The target is a putative haloalkanoic acid dehalogenase (AFU_orthologue AFUA_6G14460) from leotiomyceta.

Target sequence: MSLSSYRLLTFDVYGTLVDWESGIIAALQPSLQKNPANNPTRSQILHAYHVLEKDQQSKTPSMLYHEVLATIHAPLCRDLDLPPPTEQESKAFGESIGFWPAFPDTVAALRRLKKKYKLVVLSNVDKESFAKTNAGSLEGFEFDLVLTAQDIGSYKPDLRNFEYMLSAVKKKFGVEKDQVLQTAQSQFHDHQPAKKVGIKSVWIVRPGAIMGNVEENVFDWKFETLGEMADAVESEAAALSVIMKYGSKQQGSELDTQRRWEELSGELGNALLIVSTETDPGWTGIRPGIGNIILGE

Starting minibinder sequence: GMTTLQLGALLIRLATRALAILDSGDDSPENQAELERLERQMDAVAPQWIQRVEQRRASRASGTSTPLDAADEADDAEVERRR

Every structure and effect described here comes from computer prediction of the interface, not from measurement.

## Position 9: isoleucine

What does p.Ala9Ile do in the binder's first helix, where alanine only grazes the target's Ala271, Val275 and Thr284?

Prediction: The replacement is harmful, and the starting design stays. Isoleucine rests against target Ala271, Ile274 and Val275, but binder Leu5 and Asp75 lose contact with target Trp283, and the salt bridge to target Glu278 passes from binder Arg13 to Arg82. The larger side chain may crowd this spot.

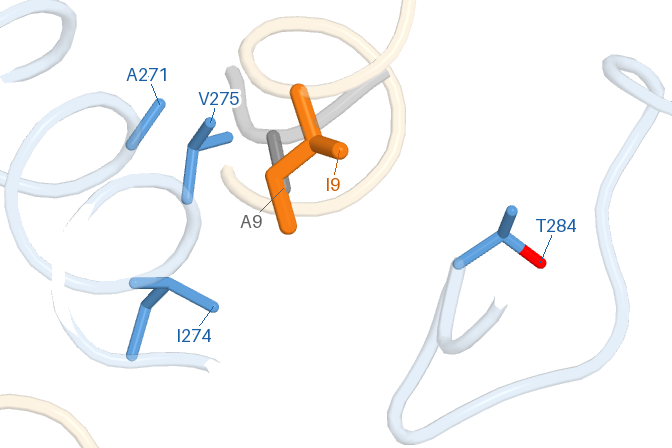
The p.Ala9Ile site, with the old side chain in gray, the new one in orange, and target Ala271, Ile274, Val275 and Thr284 in blue. Throughout, dashed lines are the polar contacts of just the one model drawn; the discussion ignores those that don't recur across predictions.

## Position 6: glutamate

Binder Gln6, in the first helix, lightly brushes target Arg287. How does p.Gln6Glu fare?

Prediction: This mutant is harmless but no better, so it is not kept. Glutamate forms a salt bridge with Arg287, while binder Leu5 and Asp75 again part from target Trp283. The gain and losses may cancel.

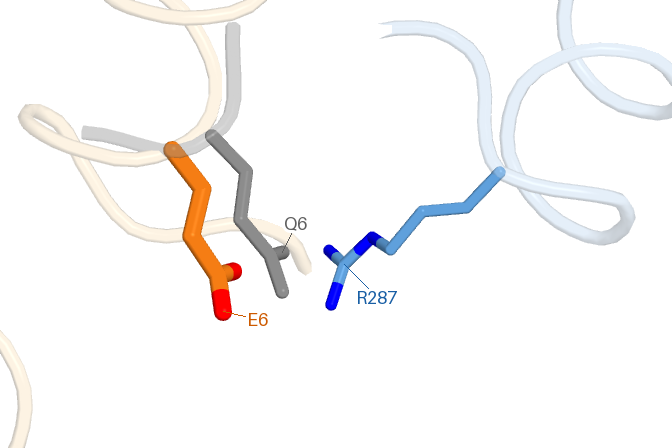
The p.Gln6Glu site beside target Arg287.

## Position 9: threonine

What happens with p.Ala9Thr, at the binder alanine that sits just within reach of target Ala271, Val275 and Thr284?

Prediction: The effect is neutral, and alanine stays. Threonine meets the same target residues as isoleucine did, and the same Trp283 contacts disappear, so their loss alone cannot explain isoleucine's result. Threonine is perhaps tolerated because it is smaller.

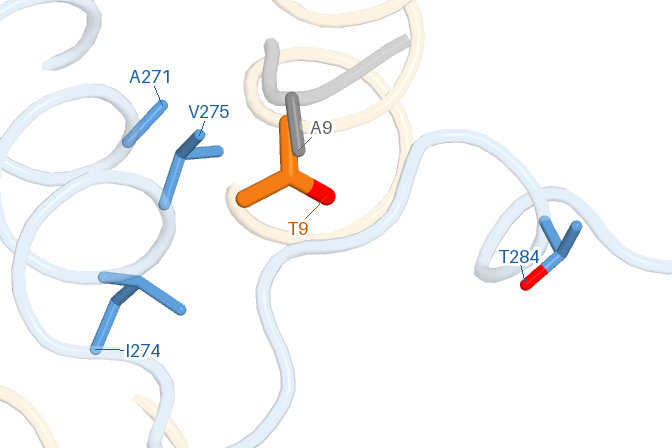
The p.Ala9Thr site with target Ala271, Ile274, Val275 and Thr284.

## Position 59: asparagine

Ser59, in the binder's second helix, has no lasting contact with the target. What follows from p.Ser59Asn?

Prediction: The replacement is harmless and is not carried forward. Asparagine finds no steady partner either, which probably explains why exchanging these small polar residues matters little.

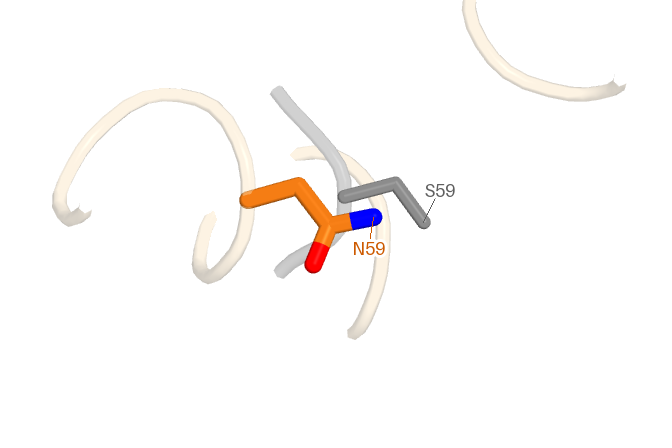
The p.Ser59Asn site, with no target residue near enough to draw.

## Position 15: valine

How does p.Ala15Val affect the binder's first helix, where alanine lies against target Ser235?

Prediction: Valine is harmful here and is dropped. The mutant cannot be placed reliably on the target, so its contacts are unknown. A branched side chain may fit poorly, and valine also favors helices less than alanine does.

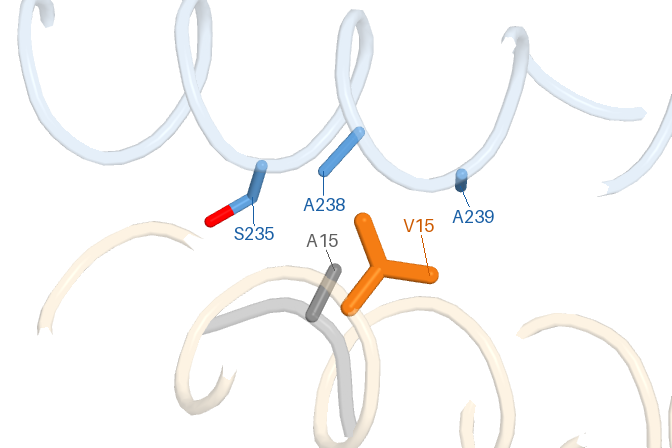
The p.Ala15Val mutant laid onto the earlier design's pose, with target Ser235, Ala238 and Ala239.

## Position 5: phenylalanine

Leu5, early in the binder's first helix, nestles among target Asn270, Ala271, Ile274 and Trp283. What does p.Leu5Phe do?

Prediction: It is very harmful, so leucine remains. No dependable arrangement of the complex emerges. Both residues are hydrophobic, which suggests that shape matters here and that a rigid ring does not fit where leucine does.

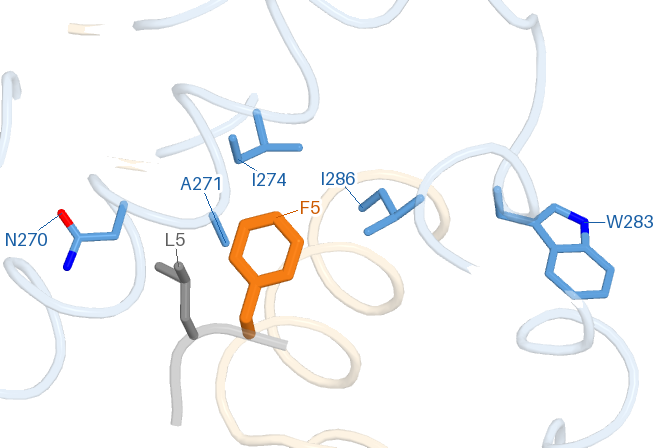
The p.Leu5Phe site among target Asn270, Ala271, Ile274, Trp283 and Ile286.

## Position 46: leucine

What is the effect of p.Ala46Leu, where the binder's second helix presses an alanine against target Tyr246?

Prediction: The mutant is harmful and is set aside. Its position on the target is uncertain. One plausible reason is that the helices approach too closely here to leave room for leucine.

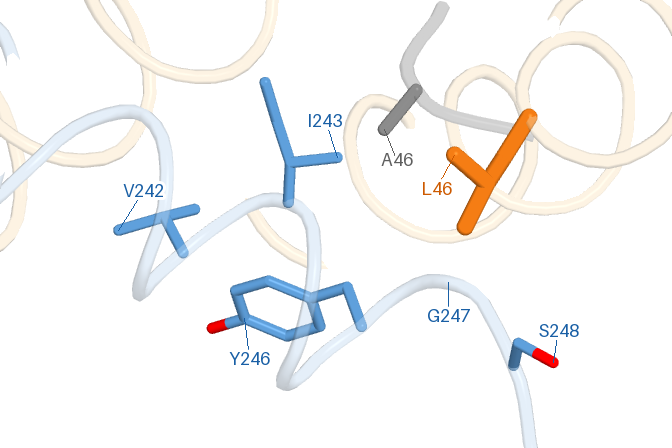
The p.Ala46Leu site with target Val242, Ile243, Tyr246, Gly247 and Ser248.

## Position 17: valine

Arg17, in the binder's first helix, leans on target Leu295. How does the design respond to p.Arg17Val?

Prediction: The replacement is strongly harmful, leaving the starting sequence as the best design so far. With no trustworthy placement, contacts cannot explain the result. Valine may be too short to stand in for arginine's long side chain, or the lost charge may matter.

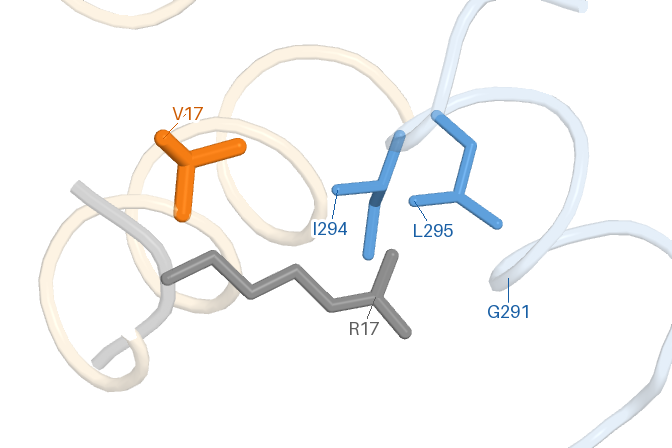
The p.Arg17Val mutant laid onto the earlier design's pose, with target Gly291, Ile294 and Leu295.

## Position 49: phenylalanine

Trp49, in the binder's second helix, sits against target Ile243, Leu264, Glu267 and Leu268. What comes of p.Trp49Phe?

Prediction: The replacement is very helpful, and this mutant becomes the best design so far. Phenylalanine keeps the same partners. Elsewhere, binder Ile12 reaches target Glu236, binder Glu78 leaves target Trp283, and binder Arg57 nears the like-charged target Arg260. These shifts do not readily explain so large a gain. The smaller, wholly nonpolar ring may simply settle better into this mostly hydrophobic patch.

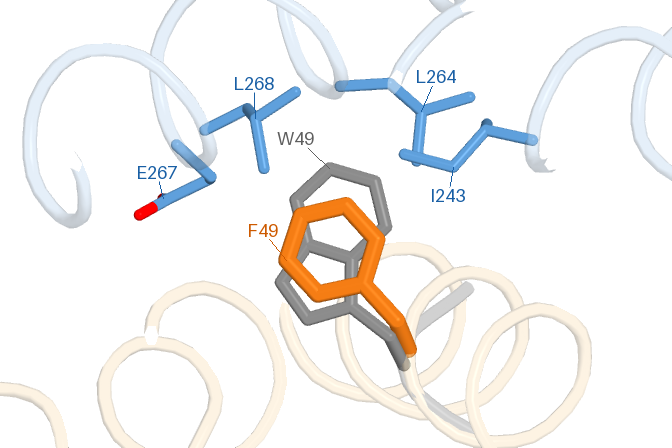
The p.Trp49Phe site among target Ile243, Leu264, Glu267 and Leu268.

## Position 43: methionine

With Phe49 in place, what does p.Asp43Met do in the binder's second helix, where aspartate forms a salt bridge with target Lys245?

Prediction: It is highly harmful, and aspartate is retained. The binder docks differently, with methionine against target Arg260, Trp261 and Leu264. The charge pair probably helps set the binder's orientation, and new hydrophobic contacts do not appear to make up for it.

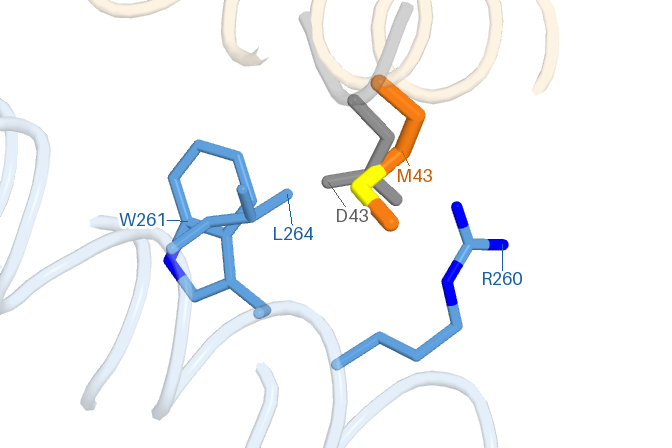
The p.Asp43Met site with target Arg260, Trp261 and Leu264, the earlier binder laid onto the mutant's pose.

## Position 13: glutamate

Arg13, in the binder's first helix, touches target Val275, Pro281 and Thr284 and forms a salt bridge with target Glu278. What happens with p.Arg13Glu?

Prediction: Reversing the charge is very harmful and is not adopted. The mutant has no convincing position on the target. Attraction to Glu278 likely turns into repulsion, and the shorter side chain may also lose packing.

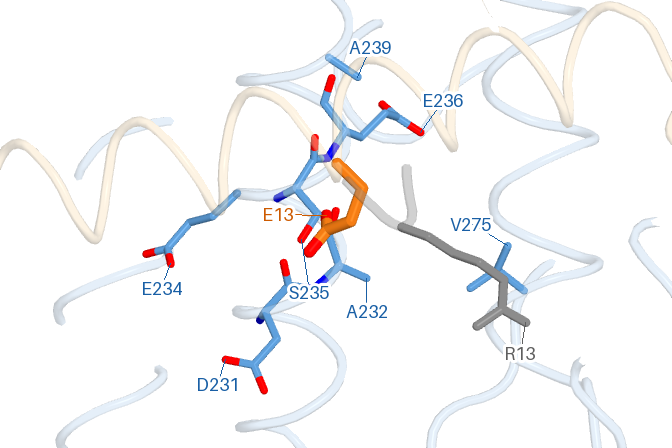
The p.Arg13Glu mutant laid onto the earlier design's pose, with target residues including Asp231, Glu234, Glu236 and Val275.

## Position 12: tyrosine

How does p.Ile12Tyr fare in the binder's first helix, where isoleucine contacts target Glu236, Leu268, Leu272 and Val275?

Prediction: The effect is harmful, so isoleucine stays. Tyrosine keeps Leu272 and Val275 but trades Glu236 and Leu268 for target Ala232 and Ser235. Binder Ala15 loses Ser235, and binder Arg57 loses a salt bridge to target Asp256. The long, polar-tipped ring seems to suit this leucine-lined site less well and to disturb its neighbors.

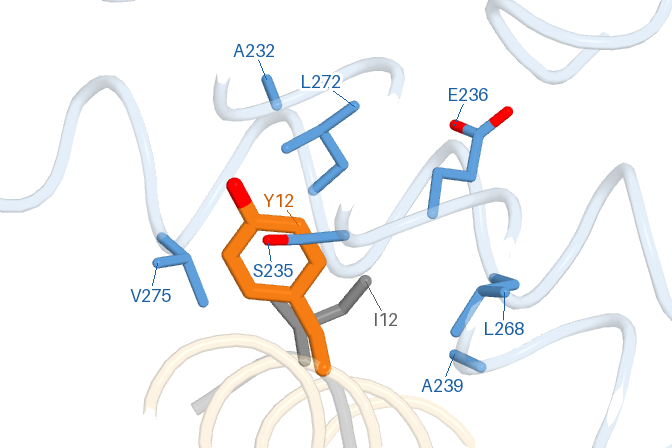
The p.Ile12Tyr site with target Ala232, Ser235, Glu236, Ala239, Leu268, Leu272 and Val275.

## Position 47: methionine

Pro47, within the binder's second helix, rests on target Tyr246. What is the effect of p.Pro47Met?

Prediction: Methionine is helpful and joins Phe49 in the best design so far. It still touches Tyr246. Binder Leu11, Ile12 and Gln41 gain contacts with target Ala239, Ala271 and Ile294, respectively, while binder Ile12, Met42 and Ala46 lose those with target Glu236, Val242 and Tyr246. Proline cannot donate a backbone hydrogen bond, so replacing it may relax the helix while supplying a flexible partner for the tyrosine ring.

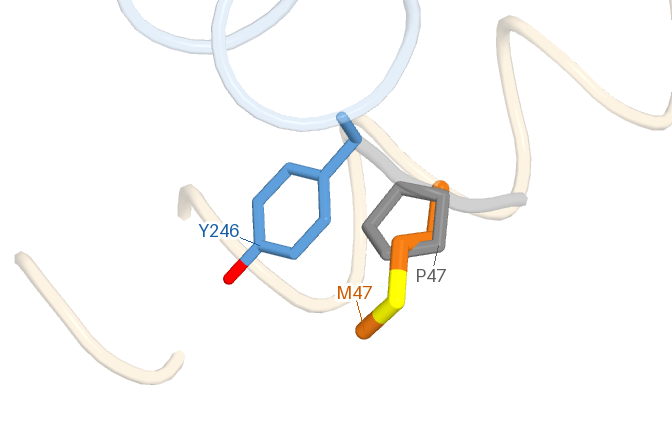
The p.Pro47Met site beside target Tyr246.

## Position 40: glutamine

What does p.Arg40Gln do in the binder's second helix, where arginine forms a salt bridge with target Glu297?

Prediction: The replacement is harmless, without a gain, and is not kept. Glutamine makes no lasting target contact. The lost bridge probably contributes little, perhaps because Glu297 lies at the very end of the target chain and may be mobile.

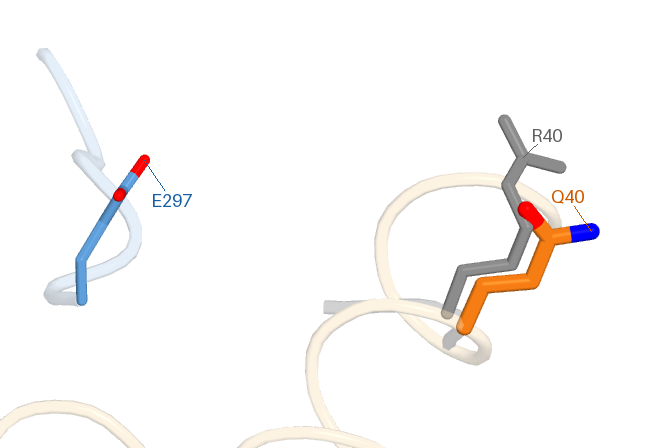
The p.Arg40Gln site with target Glu297.

## The resulting design

The best design overall carries p.Trp49Phe and p.Pro47Met. It is predicted to be far better than the start, with a confidently modelled interface.

Final sequence: GMTTLQLGALLIRLATRALAILDSGDDSPENQAELERLERQMDAVAMQFIQRVEQRRASRASGTSTPLDAADEADDAEVERRR

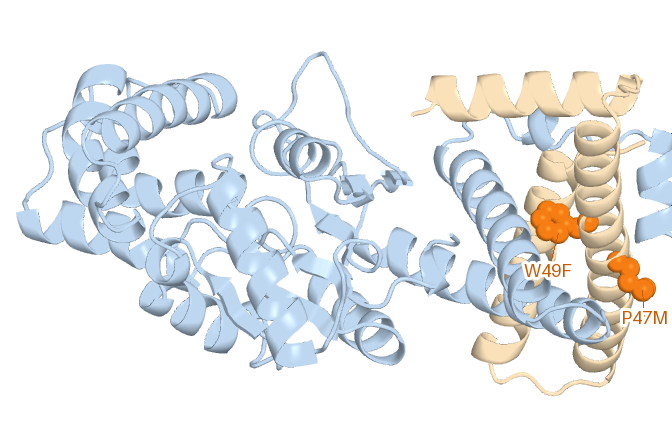
The whole final complex, with the target in pale blue, the binder in pale orange, and the side chains from p.Trp49Phe and p.Pro47Met as orange spheres.

## What does this target want from a binder?

The predictions favor well-fitted hydrophobic side chains against the target's helices. On the binder's second helix, that means phenylalanine rather than tryptophan at 49, facing target Ile243, Leu264 and Leu268, and methionine rather than proline at 47, facing target Tyr246. On the first helix, it means aliphatic Leu5 near target Ile274 and Trp283, and Ile12 near target Leu268 and Leu272.

They also favor keeping binder Asp43 opposite target Lys245, binder Arg13 opposite target Glu278, and the long binder Arg17 beside target Leu295. Not every salt bridge counts equally: adding one at binder position 6 or removing one at 40 changes little.

Small residues are preferred at binder positions 9, 15 and 46, with threonine tolerated at 9. The predictions argue against larger hydrophobic residues at those sites, against the aromatic rings tried at 5 and 12, and against removing or reversing the charges at 13, 17 and 43.